# Fitting an antibody to a helical surface

A protein surface that mixes charged and nonpolar side chains poses a chemical problem: a binder has to cover the nonpolar patches without stripping water from charges that it cannot pair. The largely helical site on a bacterial DUF3144 domain-containing protein presented this problem to an antibody Fv.

Target sequence: MTHDDRDNETWLLDATDEIVSAKAEIGFAAMTSIQRVTYCLWVADYGMRNAGDLTTAIDLFASFMRDGHVAAKEAGLPHSAHMFSLSIADLEARYLGLFDGVVNEIRAV

Starting Fv: VH: QVQLVQSGAEVKKPGASVKVSCKASGYTFTNYAINWVRQAPRQGLEWMGMIILDKGVTRYAQKFKDRVTMTRDTSTSTVYMELSSLRSEDTAVYYCARYGASFPLPGFDYWGQGTLVTVSS VL: DIVMTQTPLSLSVTPGQPASISCRSSESLLLQSGYNSLYWYLHKPGQPPQLLIYLASNRFSGVPDRFSGSGSGTDFTLKISRVEAEDVGVYYCMQEEKLPFTFGGGTKVEIK

Predicted structure:
Amino acid sequence: MTHDDRDNETWLLDATDEIVSAKAEIGFAAMTSIQRVTYCLWVADYGMRNAGDLTTAIDLFASFMRDGHVAAKEAGLPHSAHMFSLSIADLEARYLGLFDGVVNEIRAV
Amino acid sequence: QVQLVQSGAEVKKPGASVKVSCKASGYTFTNYAINWVRQAPRQGLEWMGMIILDKGVTRYAQKFKDRVTMTRDTSTSTVYMELSSLRSEDTAVYYCARYGASFPLPGFDYWGQGTLVTVSS
Amino acid sequence: DIVMTQTPLSLSVTPGQPASISCRSSESLLLQSGYNSLYWYLHKPGQPPQLLIYLASNRFSGVPDRFSGSGSGTDFTLKISRVEAEDVGVYYCMQEEKLPFTFGGGTKVEIK
């Protein structure tokens, strides 16, 4: 496929179906760095789009910021690593504007 | 190019309300939160609150929470800050400022020109 | 609220000489990522504030390399290696660790 024209929201939901299955089967730590950063992004996206803040994201996966940062650095994804380096308050304020840049970065791998 | 253009200076009496507008252009309005920061004469900068524009979610500093209301109109790309029960110590220049949401992730990257609000009897 | 304390309150600097501004926070600004949620702004006369440094040590686009930020946890420093006339204004640190976001009291830099 030379071009995937799914919007980024749809792409993330589709990717997450596979990643949630992988996490259940082999555990988070055994997943690839791309899978781990994608899962942490989905955790953030779920919280922001459902609650409008990151309270639910923290409840779902308390270490998603730290683990997302580590995975993004391992995968060589500077924009993703930078997003996961923010404070919770900063990410809450900025997430919707950062989403496309981070998803585009992950999709390009 | 990104611009934030604020409404003009206002003179108010104690107990009145003021509503300052901040019209955004040159970018996708709903992708960037708008913060309100003020500076009283001979004083430092003070953060008042912010509005996250997609859903209109607000966060206010405790000092202002009972008197401030931030709203937006997505059809005109305009944010409003209303401060009620004005006191003389509310005399200040009020700024709207955009959170950067493009990498490299700056803080408040673009600011309005400021709106002087004078509260006097 | 996180209290941000800047020193000195003012500096009068001979052109071409260095300047150093300290900012101390009442709580750690160190994030789980290892970055610090600390920002520096310059408020020049007649202009709105402008961003200089983000995440304690990164220069914003267009900021000259004579500006540098350092520090971690609760202690932060902004340095200007050679002060120029265009650097006159009030410098503020700001934290974005917790709401409400808070600024330091400001450091006025003047040319003598």
């Amino acid at each position: 496929m030379t071009h995937d024209d799914r919007d980024n929201e749809t792409w993330l939901l589709d990717a997450t179906d596979e990643i949630v299955s992988a996490k259940a089967e082999i555990g988070f730590a055994a997943m690839t760095s791309i899978q781990r950063v994608t899962y942490c992004l989905w955790v953030a996206d779920y919280g922001m789009r459902n609650a409008g803040d990151l309270t639910t994201a923290i409840d779902l996966f308390a270490s998603f910021m730290r683990d997302g940062h580590v995975a993004a650095k391992e995968a060589g994804l500077p924009h993703s690593a930078h997003m996961f380096s923010l404070s919770i308050a900063d990410l809450e304020a900025r997430y919707l504007g950062l989403f496309d840049g981070v998803v585009n970065e992950i999709r390009a791998v | 190019q990104v611009q934030l253009v604020q409404s003009g200076a206002e003179v108010k009496k104690p107990g009145a309300s003021v509503k300052v507008s901040c019209k955004a252009s040159g970018y996708t309005f709903t992708n960037y939160a708008i913060n309100w920061v003020r500076q009283a004469p001979r004083q430092g900068l003070e953060w008042m609150g912010m509005i996250i524009l997609d859903k209109g979610v607000t966060r206010y500093a405790q000092k202002f929470k009972d008197r401030v209301t931030m709203t937006r109109d997505t059809s005109t790309s305009t944010v409003y800050m209303e401060l009620s029960s004005l006191r003389s110590e509310d005399t200040a220049v009020y700024y709207c400022a955009r959170y950067g949401a493009s990498f490299p992730l700056p803080g408040f990257d673009y600011w309005g020109q400021g709106t002087l609000v004078t509260v006097s009897s | 609220d996180i209290v941000m304390t800047q020193t000195p309150l003012s500096l009068s600097v001979t052109p071409g000489q260095p300047a150093s501004i300290s900012c101390r926070s009442s709580e750690s600004l160190l994030l789980q990522s290892g970055y610090n949620s600390l920002y520096w702004y310059l408020h020049k006369p007649g202009q709105p504030p402008q961003l200089l440094i983000y995440l304690a040590s990164n220069r914003f686009s267009g900021v000259p390399d004579r500006f540098s930020g350092s520090g971690s946890g609760t202690d932060f420093t902004l340095k200007i290696s050679r002060v120029e006339a265009e650097d006159v204004g009030v410098y503020y640190c700001m934290q974005e660790e917790k709401l409400p976001f808070t600024f330091g009291g400001g450091t006025k830099v003047e040319i003598k």

All structures were computed models, and all binding outcomes were predicted from them rather than measured. Each trial was compared with the incumbent, the best design up to that point. Binder residues are labelled heavy or light, and all others belong to the target. Numbering is sequential along each chain and follows no antibody scheme.

## The rim near Ser85 and Glu92

Trial 1 indicated that if light Y35E were made, binding would probably improve. The tyrosine had only grazed Ser85, and the glutamate did the same. Elsewhere, light Gln32 gained a hydrogen bond to the Arg66 backbone, while light Leu99 lost contact with Ala89. These shifts did not clearly explain the gain. The variant became the incumbent.

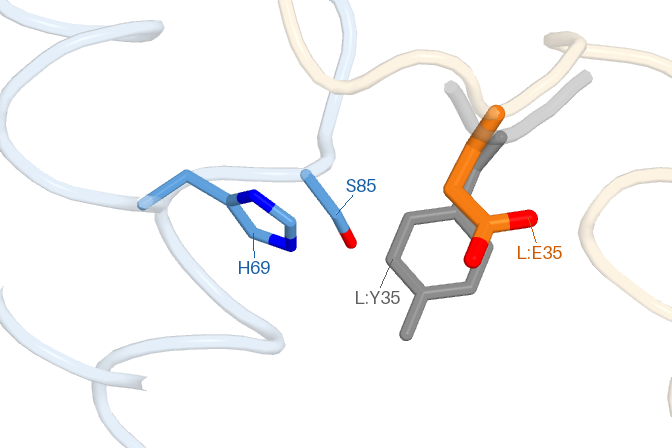
Light Y35E is shown near His69 and Ser85, with the old side chain gray, the new one orange and target residues blue. In every panel, a dashed line is a polar contact in that particular model; the text follows the consensus of the predictions, so the two can differ.

In trial 2, heavy R59D was predicted to be roughly binding-neutral. The arginine had brushed Gly52, Asp53 and Glu92, whereas the aspartate made no lasting contact. Light Glu35 settled against Ser85, and heavy Lys55 lost its hydrogen bond to the Arg49 backbone. A position so loosely engaged could apparently tolerate charge reversal. The incumbent stayed.

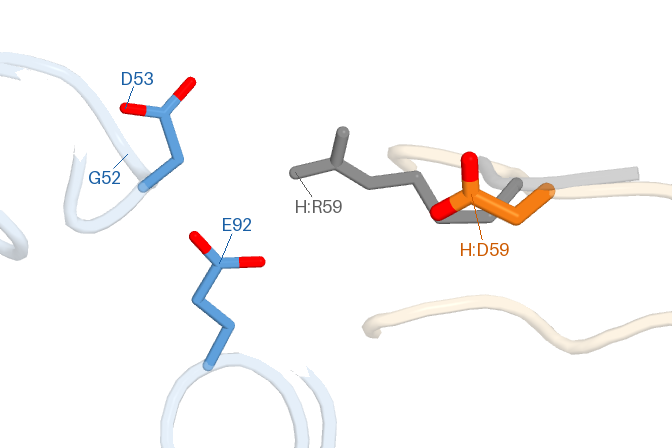
Heavy R59D is shown with target Gly52, Asp53 and Glu92.

## The CDR3 loops and their neighbours

Trial 3 introduced light E96K and light F101I together, and the computed verdict for binding was severe impairment. In the incumbent, light Glu96 formed a salt bridge with Arg94, and light Phe101 rested on Ala89. The variant could not be placed reliably on the target and was dropped. Lysine may have repelled Arg94, but that could not be separated from the loss of the aromatic ring.

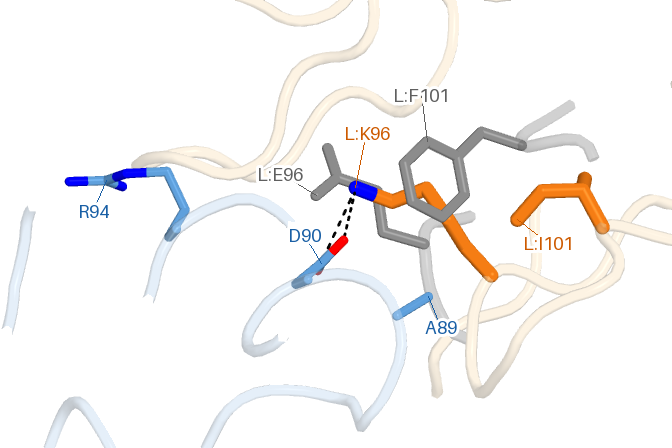
Light E96K and F101I are shown with target Ala89, Asp90 and Arg94.

For heavy G107A, in trial 4, the predicted outcome was a loss of affinity. Both residues made only glancing contact with Arg94, and heavy Asn31 gained packing against Leu96, so the contacts left the loss unexplained. Glycine allows backbone angles and close approaches that alanine does not, and CDR-H3 may have needed either. Glycine was retained.

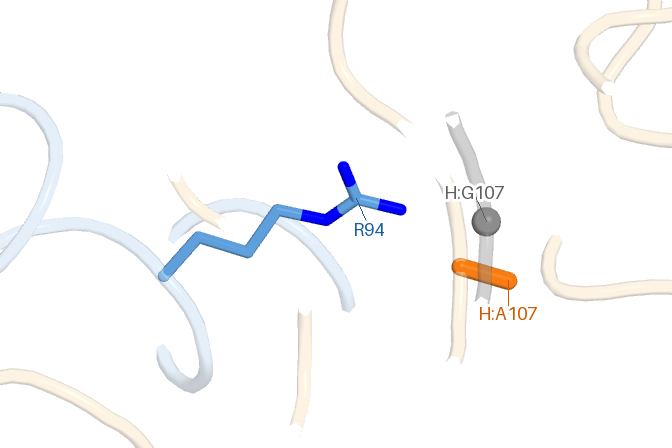
Heavy G107A is shown with target Arg94.

With heavy N31T and heavy F103N, in trial 5, the modelled association seemed to deteriorate sharply. Heavy Asn31 had lain against Gly97, their backbones hydrogen-bonded, while heavy Phe103 had covered His79, His82 and Leu98. No dependable arrangement emerged for the variant. Replacing a broad nonpolar ring with a small amide was a plausible cause, although neither mutation was tested alone. Both were discarded.

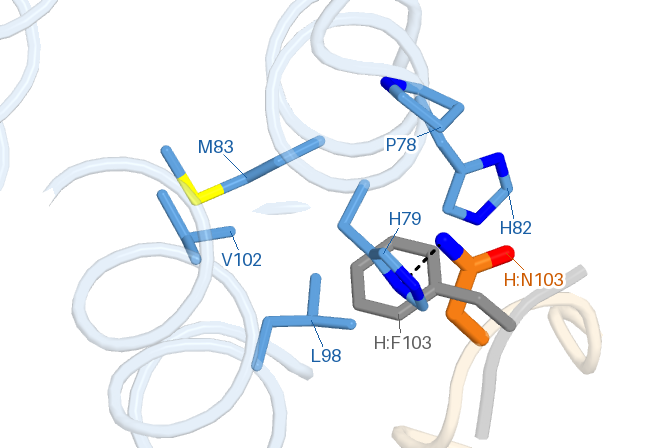
Heavy F103N is shown with target His79, His82, Leu98 and Val102.

## Backbone groups at Ser85 and Arg49

Following light S33F in trial 6, predicted binding was reduced. This CDR-L1 serine had touched His69 and Ser85 and hydrogen-bonded to the Ser85 backbone. Phenylalanine kept the packing and reached Arg66, but could not supply the bond, and light Gln32 also lost its bond to the Arg66 backbone. The added surface apparently did not repay the lost polar contacts, and the incumbent stood.

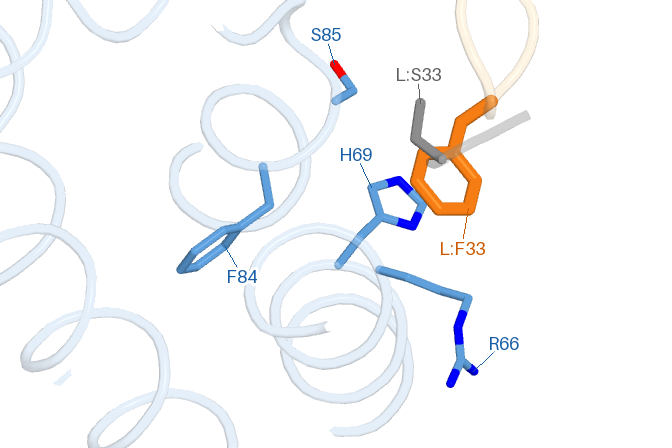
Light S33F is shown with target Arg66, His69, Phe84 and Ser85.

If heavy K55F were made, trial 7 suggested, binding would probably be compromised. The CDR-H2 lysine had donated a hydrogen bond to the Arg49 backbone, while phenylalanine found no stable partner. The bond from light Gln32 to Arg66 again disappeared. A flexible chain ending in an amine seemed better suited to this edge than a rigid ring, and lysine was kept.

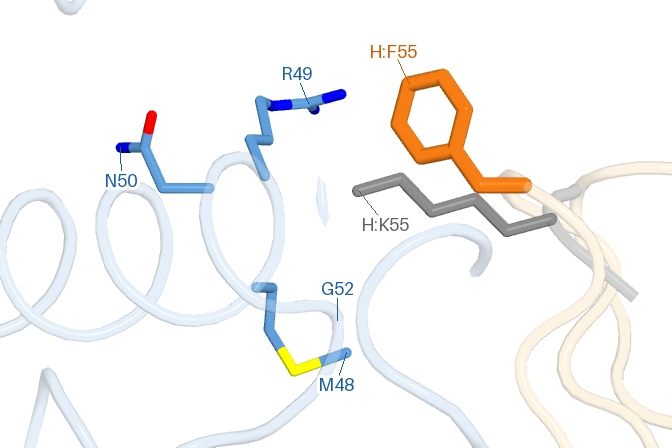
Heavy K55F is shown with target Met48, Arg49, Asn50 and Gly52.

## Around Arg94 and the CDR-L1 edge

In trial 8, heavy G107W was a large loss for predicted binding. Where glycine had just reached Arg94, tryptophan left the complex too uncertain for contacts to be read, and it was rejected. Together with the milder loss from alanine, this suggested that the loop had little room for a side chain here.

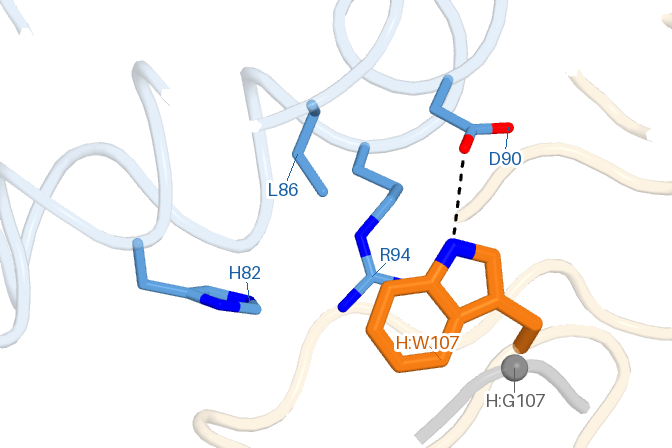
Heavy G107W is shown with target His82, Leu86, Asp90 and Arg94.

When trial 9 introduced light S33N and light E96D, the computed verdict for binding was improvement. Light Asn33 lay against His82 and Ser85, giving up the serine's His69 contact and its hydrogen bond. Light Asp96, one methylene shorter than glutamate, kept the Arg94 salt bridge but lost a backbone hydrogen bond to Ser87. It no longer pressed against Asp90, although the like charges remained close.

Elsewhere, heavy Ala101 gained a backbone hydrogen bond with Leu98, and light Leu31 left Leu86 and Ser87. Less crowding between the acids may have helped, as may the new His82 contact, but neither mutation could be credited alone. Both entered the incumbent.

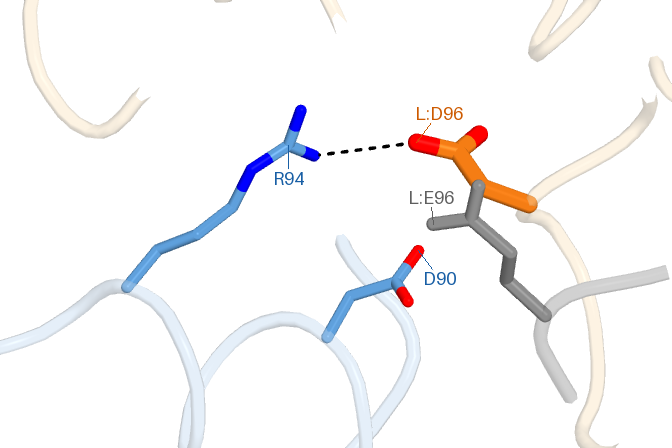
Light E96D is shown with target Asp90 and Arg94.

For light Q32S, in trial 10, the predicted outcome was essentially unchanged affinity. Serine preserved the glutamine's contact with His69 and added a hydrogen bond to it. Such a bond replaces bonds to water, which may be why it brought no clear benefit. The incumbent kept glutamine.

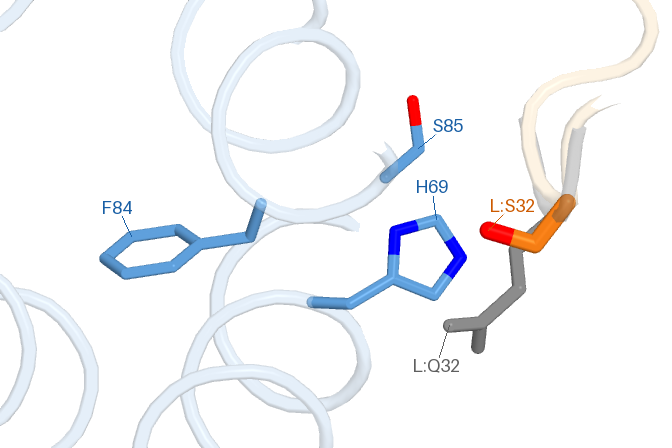
Light Q32S is shown with target His69, Phe84 and Ser85.

## The surface from His82 to Leu98

With heavy L105D, in trial 11, the modelled association seemed to deteriorate greatly. Leucine had nestled among His82, Leu86, Arg94 and Leu98. Aspartate formed a salt bridge with Arg94 but lost both target leucines, and heavy Phe103 also came away from Leu98 and Val102. The ion pair probably could not pay for dehydrating a carboxylate and disrupting the nonpolar packing. The mutation was dropped.

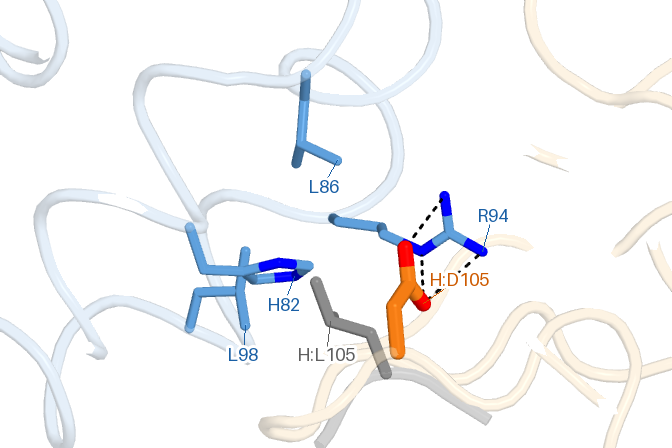
Heavy L105D is shown with target His82, Leu86, Arg94 and Leu98.

Following heavy M50Q in trial 12, predicted binding was enhanced. Methionine had packed against Ala93, which glutamine only skimmed. However, heavy Arg59 gained a hydrogen bond to the Ala89 backbone and heavy Tyr99 gained one to Arg94, while light Glu97 lost a backbone bond to Ser87. The benefit may therefore have been indirect, arising from better-placed neighbours. This variant became the incumbent.

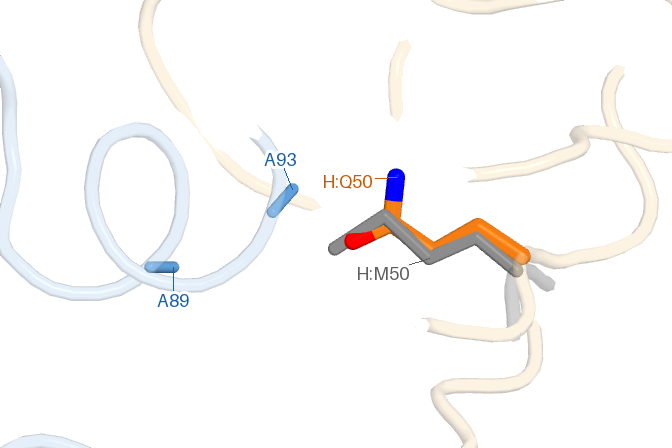
Heavy M50Q is shown with target Ala89 and Ala93.

Trial 13 indicated that if light N33F were made, binding would probably be badly compromised. In the current incumbent, the asparagine hydrogen-bonded to His82 and had a backbone bond to Ser85. Phenylalanine lost these and lay against His69 and Ser85, and the bonds gained in trial 12 also vanished. As in trial 6, a small polar residue seemed to suit the position better than a ring. Asparagine stayed.

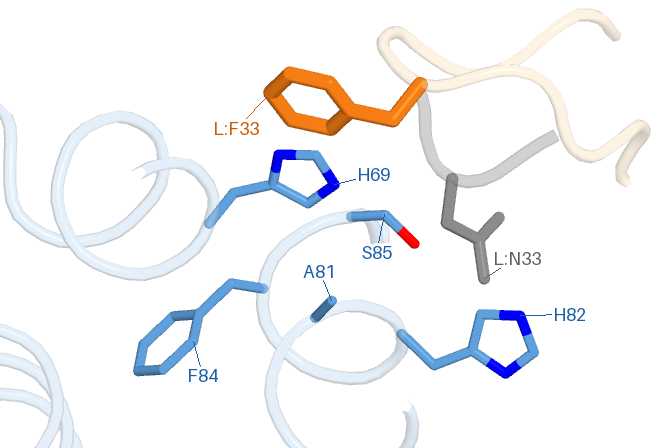
Light N33F is shown with target His69, His82 and Ser85.

In trial 14, heavy P106Y was a gain for predicted binding. The incumbent's proline had no persistent target contact, whereas tyrosine made a backbone hydrogen bond to Arg94. Proline had made such a bond in the starting design, so the bond did not require tyrosine. The mutation may instead have helped CDR-H3 settle into a favorable shape. It was carried forward.

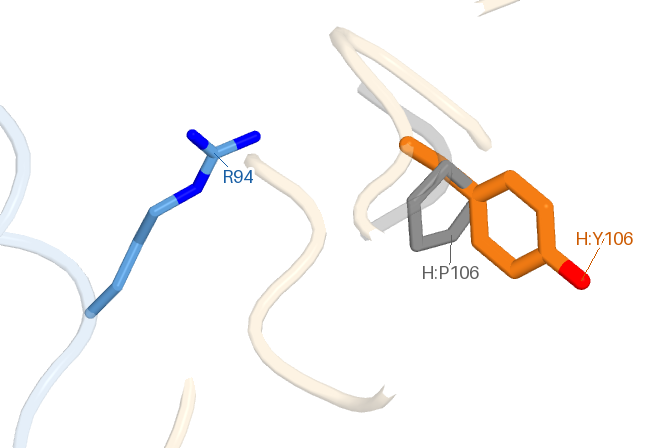
Heavy P106Y is shown with target Arg94.

Trial 15 introduced heavy Y99D, and the computed verdict for binding was severe impairment. Tyrosine had hydrogen-bonded to Asp90 and Arg94 while resting against Ala93 and Arg94. Aspartate offered only a salt bridge to Arg94. As at heavy position 105, a complementary charge seemed a poor substitute for a well-fitted side chain, and the incumbent remained.

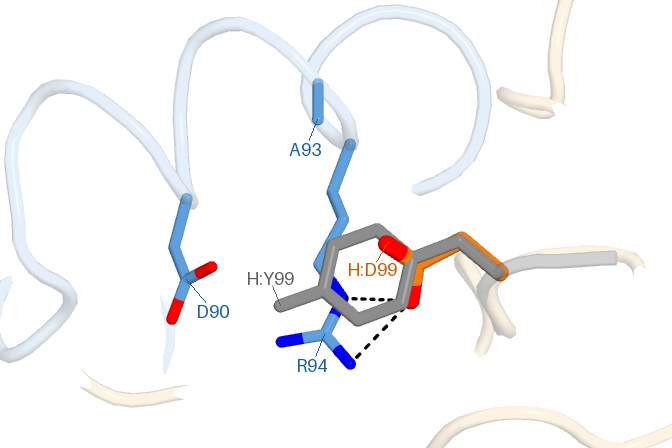
Heavy Y99D is shown with target Asp90, Ala93 and Arg94.

## The interface as a whole

The best design came from trial 14. It carried heavy M50Q and P106Y with light S33N, Y35E and E96D, and was predicted to bind far better than the start.

Final Fv: VH: QVQLVQSGAEVKKPGASVKVSCKASGYTFTNYAINWVRQAPRQGLEWMGQIILDKGVTRYAQKFKDRVTMTRDTSTSTVYMELSSLRSEDTAVYYCARYGASFPLYGFDYWGQGTLVTVSS VL: DIVMTQTPLSLSVTPGQPASISCRSSESLLLQNGENSLYWYLHKPGQPPQLLIYLASNRFSGVPDRFSGSGSGTDFTLKISRVEAEDVGVYYCMQDEKLPFTFGGGTKVEIK

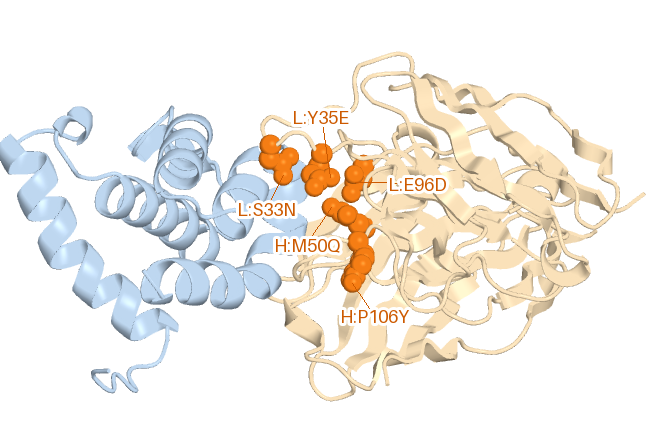
The final complex is shown with the target pale blue, the binder pale orange and side chains that differ from the start as orange spheres.

The predictions favored an interface built around Arg94 and the adjoining nonpolar patch. Heavy Tyr99 supplied both a ring and hydrogen bonds, the backbones of heavy Gly100 and heavy Tyr106 bonded to Arg94, and an acid at light position 96 paired with its charge. Nonpolar side chains at heavy positions 103 and 105 covered the surface around His82 and Leu98. The evidence for light 96 and heavy 103 rested on contacts and paired mutations.

Around this core, the models preferred glycine at heavy 107, glutamine over methionine at heavy 50, glutamate over tyrosine at light 35, and a small polar residue at light 33. Heavy 59 and light 32 tolerated the changes tried. The predictions argued against added bulk at heavy 107, phenylalanine at light 33 or heavy 55, and giving up the packing of heavy 99 or 105 for another salt bridge to Arg94.